# Fitting a nanobody loop to the strands of an Ig-like domain

How does a loop settle against β-strands where acidic side chains, nonpolar groups and exposed backbone lie close together? Each calls for a different partner, and polar groups pay a price for leaving water. That is the problem posed by this site on an Ig-like domain-containing protein from Araneoidea. Every structure and binding outcome here is computed, with nothing measured.

The target sequence is: MKTVQFECEAKGSRPPAIISWRKGSYKLKNAETRVSAQGNVTTSTLTITATSDDNGKFLYCQADNPAIPGSAIEDGWKLDVHCR

The starting nanobody is: QVQLVESGGGLVQAGGSLRLSCAASGNLSNIHSVGWYRQTPGSQRELVATISDAKYFGAGNTNYVDSVKGRFTISGDNAKNTVYLQMSSLKPEDTAVYYCNLKKSPPGRFIRISYWGQGTQVTVSS

Numbering is sequential along each chain, with no antibody scheme. Residues numbered above 100 belong to the binder, and lower ones to the target unless stated otherwise. Each mutant is made from, and compared with, the best design so far, called the template.

## The CDR3 loop along the strands

The binder starts out gripping through CDR3. Its backbone hydrogen-bonds to the target's Q5, E7, E9 and D75, while its side chains form salt bridges and cover nonpolar surface.

How does S105D affect the predicted bound state? It greatly destabilises it. S105 only grazes W77, and the mutant cannot be placed reliably on the target. So faint a contact does not explain the loss, though the new negative charge may suit this acidic site poorly or disturb the loop.

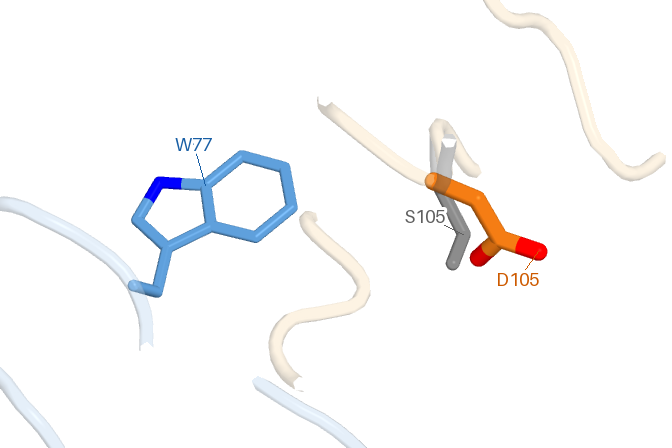
S105D laid onto the template's pose near W77, with the old side chain gray, the new one orange and target residues blue. These views use one predicted model apiece and draw its polar contacts as dashes; some don't hold up in repeat predictions, and the text doesn't count them.

I111L, R112P and S114D together: keep or toss? Toss, since predicted binding is far worse and the pose becomes uncertain. In the template, I111 lies against W21, C61 and W77, and S114 hydrogen-bonds to Q5. R112 forms salt bridges with E7 and E9 and pairs its backbone with E7. Proline has neither a charge nor a backbone NH, which makes it a suspect, but it is not tested alone.

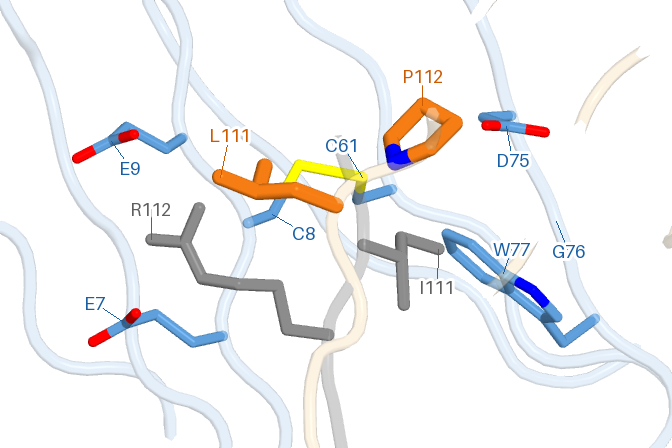
I111L and R112P with the target's E7, E9, C61, D75 and W77.

Could you say whether F110Q is favourable? It is predicted to be strongly unfavourable, with no dependable pose. F110 rests against C8, C61, I73 and neighbouring residues, while its backbone bonds to E9 and D75. A polar amide is probably a poor cover for this largely nonpolar patch.

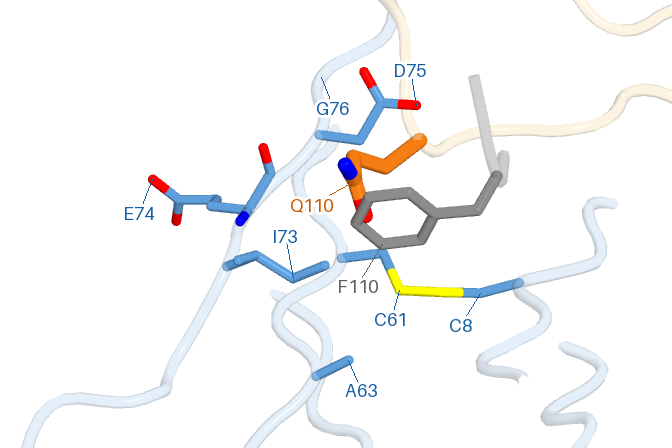
F110Q laid onto the template's pose beside C8, C61, I73 and D75.

Do K103A, S105T and I113V make the binder stickier? No, it is modelled as far less sticky, and its placement is unclear. Alanine cannot make K103's salt bridge with E7, valine offers less bulk where I113 meets V4, F6 and W77, and threonine adds a branch at the position grazing W77. Any of these could contribute.

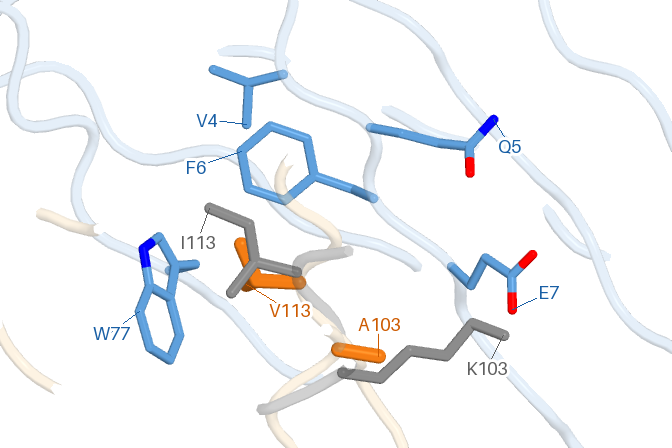
I113V and K103A with the target's V4, F6, E7 and W77.

## Around the target's D75 and W77

What does R109S do to the modelled bound state? It destabilises it, and no trustworthy pose emerges. R109 forms a salt bridge with D75 and a hydrogen bond to the backbone of G76. Serine may simply be too short to engage them.

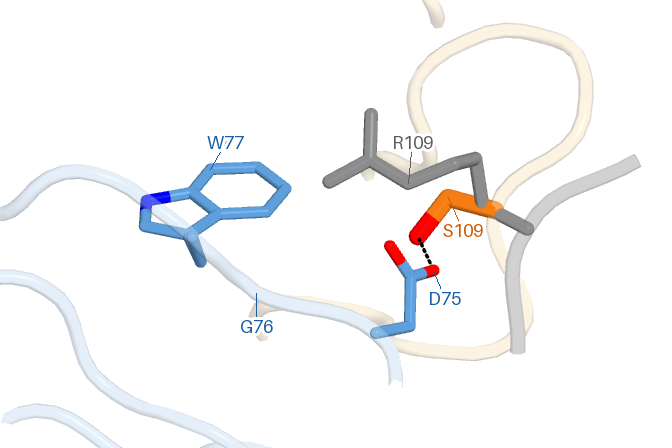
R109S near the target's D75, G76 and W77.

Would you keep or toss S105G, R109H and F110I as a set? Keep, because predicted binding improves, and this mutant becomes the template. H109 hydrogen-bonds to D75, so a salt bridge there appears dispensable. I110 preserves the backbone bonds and touches C8 and D75, but lets go of C61, I73 and E74. G105 still only brushes W77. The contacts do not explain the gain; glycine might ease the loop's shape, but no replacement can take sole credit.

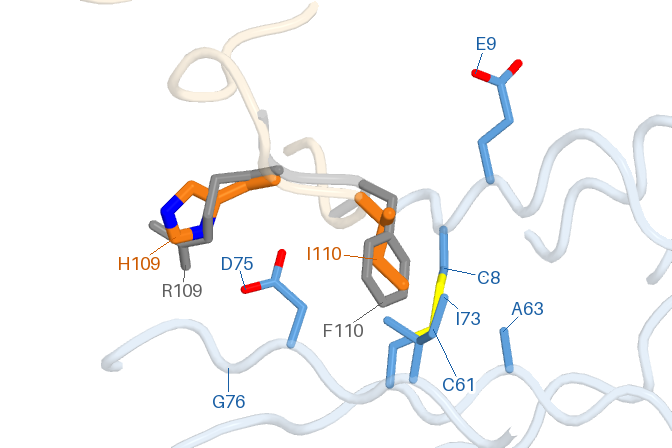
F110I and R109H with the target's C8, E9, C61, I73 and D75.

Is the combination of K104L, I110F and I111L favourable? Yes, the prediction improves, and all three pass into the new template. The restored phenylalanine recovers C61, I73 and E74. L111 trades a contact with Y60 for one with F6 and keeps W21, C61 and W77, while L104, like the lysine, hardly meets W77. Fuller nonpolar coverage is a plausible cause. I111L also appeared alongside R112P and S114D, a reminder that a group's outcome says little about each member.

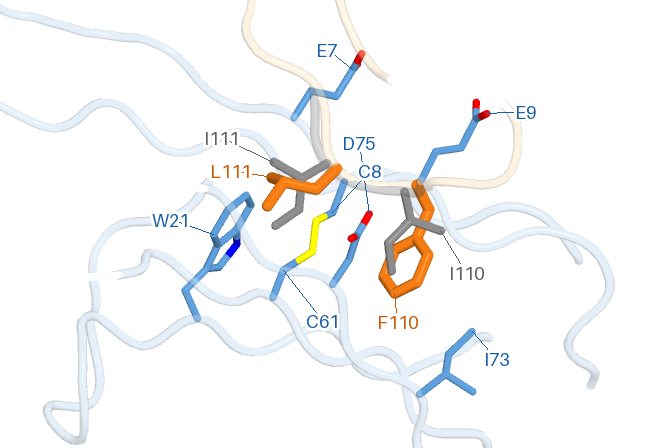
I111L and I110F with the target's C8, W21, C61, I73 and D75.

Do P106S, F110L and I113Q add stickiness? No, the mutant is predicted to be less sticky. L110 and Q113 touch the same residues as their predecessors, S106 loses proline's faint contact with W77, and a hydrogen bond from the binder's Q44 to the target's R34 disappears. Touching the same residues need not mean suiting them: glutamine sets a polar group against V4, F6 and W77. Losing proline may also loosen the loop.

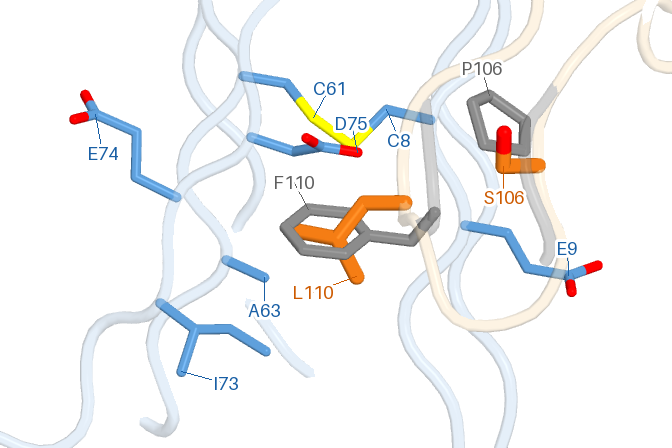
F110L and P106S, shown with the target's C8, C61, I73 and D75.

How would you describe the effect of L104S, L111P and S114E on the bound state? It is greatly destabilised in the prediction, with no settled pose. L104 contributes little direct contact, but L111 fills space among F6, W21, C61 and W77 and bonds to D75 through its backbone. Proline could disrupt both roles, and glutamate at 114 would bring negative charge near E7.

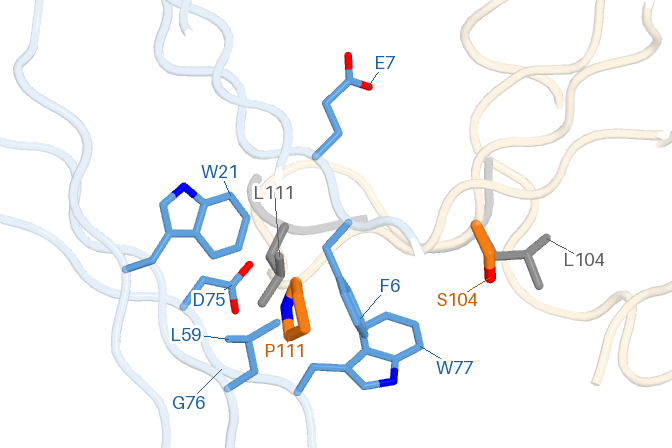
L111P and L104S laid onto the template's pose, with the target's F6, W21, D75 and W77.

## The stretch facing V4, Q5 and F6

I113W: keep or toss? Toss, as computed binding falls sharply and the binder has no reliable placement. I113 nestles against V4, F6 and W77. Tryptophan is also hydrophobic, so its much larger, rigid ring is the likely difficulty.

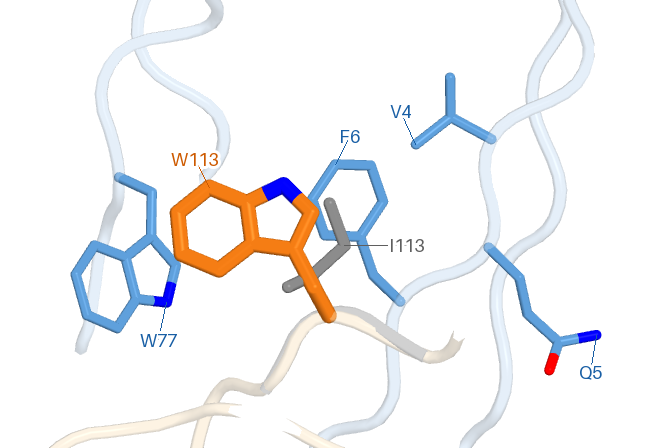
I113W with the target's V4, Q5, F6 and W77.

Might S114I be a favourable change? Yes, it is predicted to be, and it joins the template. Isoleucine gives up serine's side-chain hydrogen bond to Q5, but keeps the backbone pairing and extends its contact to F6 and E7. The bond from the binder's Q44 to the target's R34 is lost here too, so it seems inessential. The added contact, perhaps helped by isoleucine's preference for strands, apparently outweighs these losses.

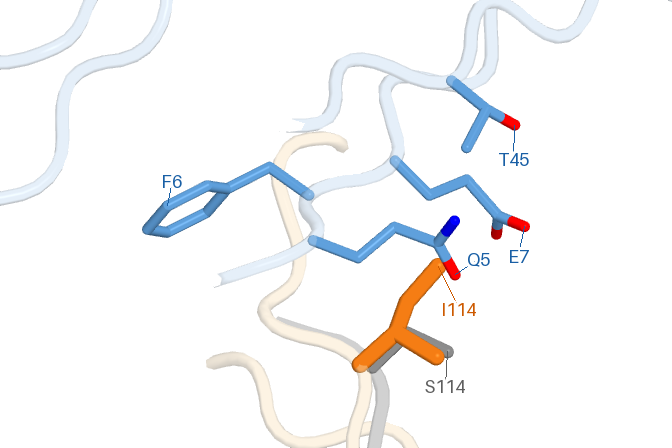
S114I with the target's Q5, F6, E7 and T45.

Does I114Y make the binder stickier? No, it is modelled as less sticky. Tyrosine keeps isoleucine's contacts and also reaches T45, but the binder's framework residue W116 loses its hydrogen bond to Q5. The larger ring may gain its reach at a neighbour's expense.

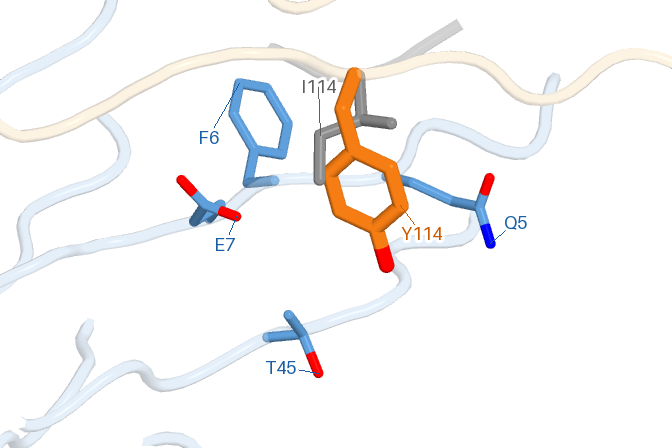
I114Y beside the target's Q5, F6, E7 and T45.

## The loop across C61, D75 and the glutamates

What happens to the predicted bound state with F110W, L111V and R112V? It is severely destabilised, and the pose is unresolved. The replacements enlarge the ring beside C8 and C61, shorten the side chain reaching W21, and remove the charge that pairs with E7 and E9. Their separate costs are unknown.

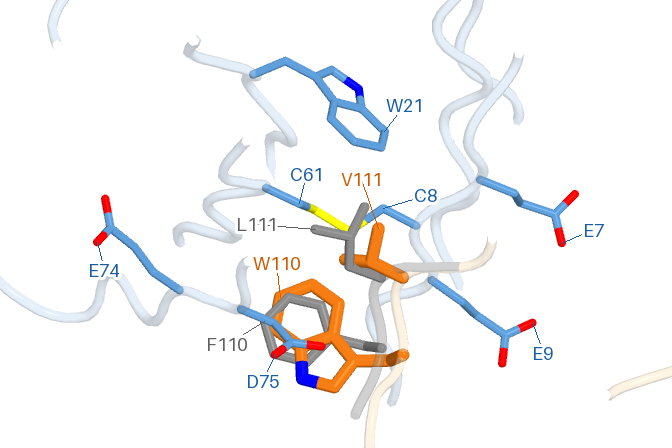
F110W and L111V with the target's C8, W21, C61 and D75.

Should F110Y, L111K and I113Y be kept or tossed? Tossed, since expected binding is far worse and no convincing pose is found. All three positions lie against nonpolar groups in the template. The mutant adds a hydroxyl at 110, a charge at 111 and a bulky polar ring at 113, any of which may be hard to bury.

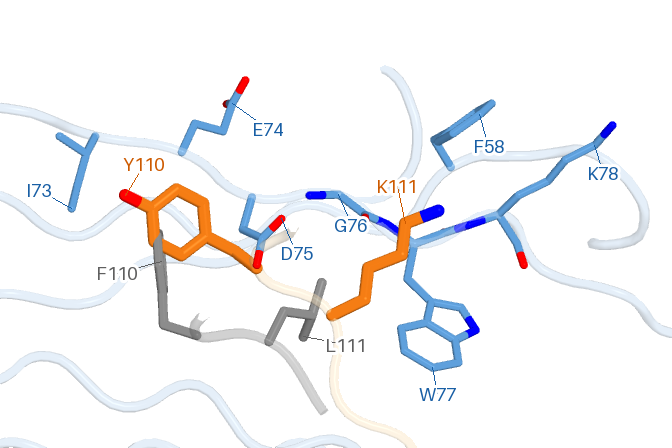
F110Y and L111K laid onto the template's pose near I73, E74, D75 and W77.

And are K103R, L104F and H109R favourable together? No, they are predicted to be very unfavourable. R103 keeps the salt bridge with E7 but loses lysine's snug contact, F104 only skims W77 as leucine did, and I114 slips off F6. R109 regains a salt bridge with D75. These shifts hardly account for so large a drop, but they show that an extra salt bridge guarantees nothing.

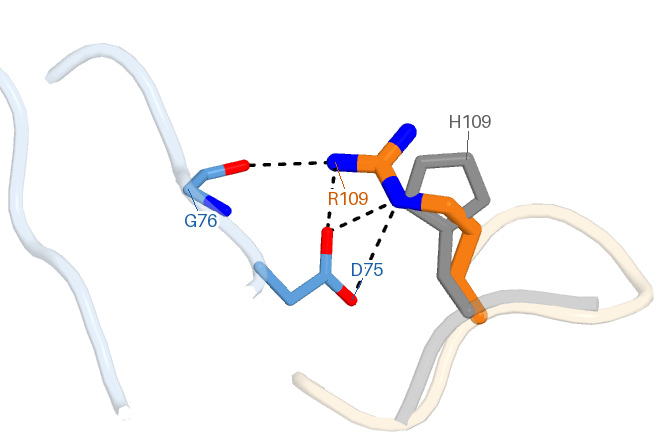
H109R with the target's D75 and G76.

Do P106V, H109N and F110K make a stickier binder? No, a far less sticky one is predicted. V106 leaves W77, and N109 touches D75 without histidine's hydrogen bond. K110 stays with D75 but loses C8, C61, I73, E74 and the backbone pairing with E9. Neighbouring L111 also loses its hold on D75, suggesting that this part of the loop comes loose as a unit.

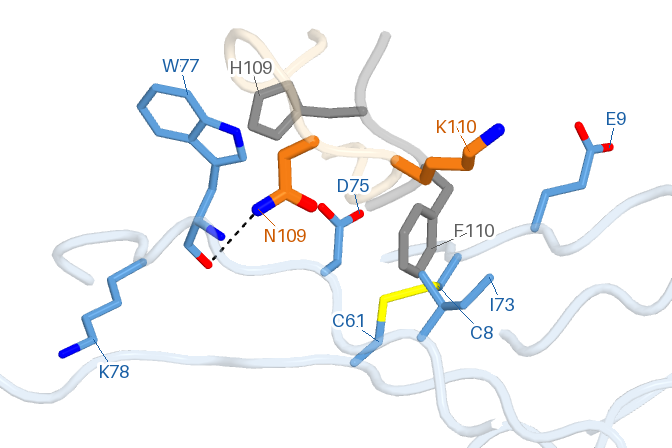
F110K and H109N with the target's C8, E9, C61, I73 and D75.

## What the target asks of a binder

The best design carries K104L, S105G, R109H, I111L and S114I. It is predicted to bind far better than the start, although its modelled interface is only moderately confident.

Its sequence is: QVQLVESGGGLVQAGGSLRLSCAASGNLSNIHSVGWYRQTPGSQRELVATISDAKYFGAGNTNYVDSVKGRFTISGDNAKNTVYLQMSSLKPEDTAVYYCNLKLGPPGHFLRIIYWGQGTQVTVSS

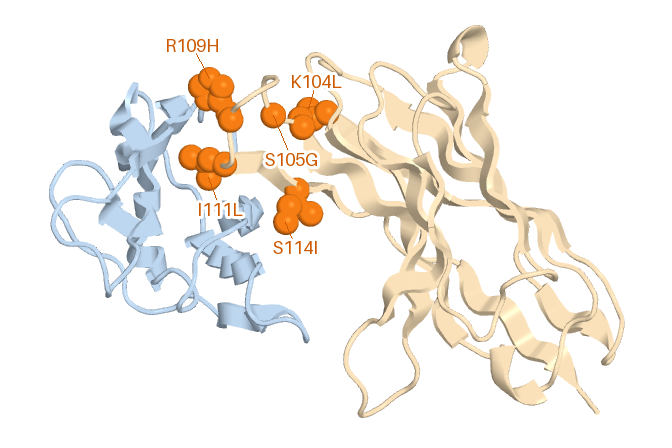
The final complex, with the target pale blue, the binder pale orange and side chains that differ from the start as orange spheres.

The predictions favor a CDR3 whose backbone pairs with the target's Q5, E7 and E9 and bonds to D75, with well-fitted nonpolar side chains along it. These are phenylalanine at 110 against C8, C61 and I73, leucine at 111 among F6, W21 and W77, and isoleucine at both 113 and 114, along the stretch from V4 to E7. Polar partners complete the favored interface: K103 for E7, R112 for E7 and E9, H109 for D75, and W116 for Q5.

Single replacements argue against aspartate at 105, serine at 109, glutamine at 110, tryptophan at 113 and tyrosine at 114. Grouped replacements suggest, less firmly, avoiding proline at 111 or 112, lysine at 110 or 111, acidic residues at 114, and loss of the positive charges facing E7 and E9.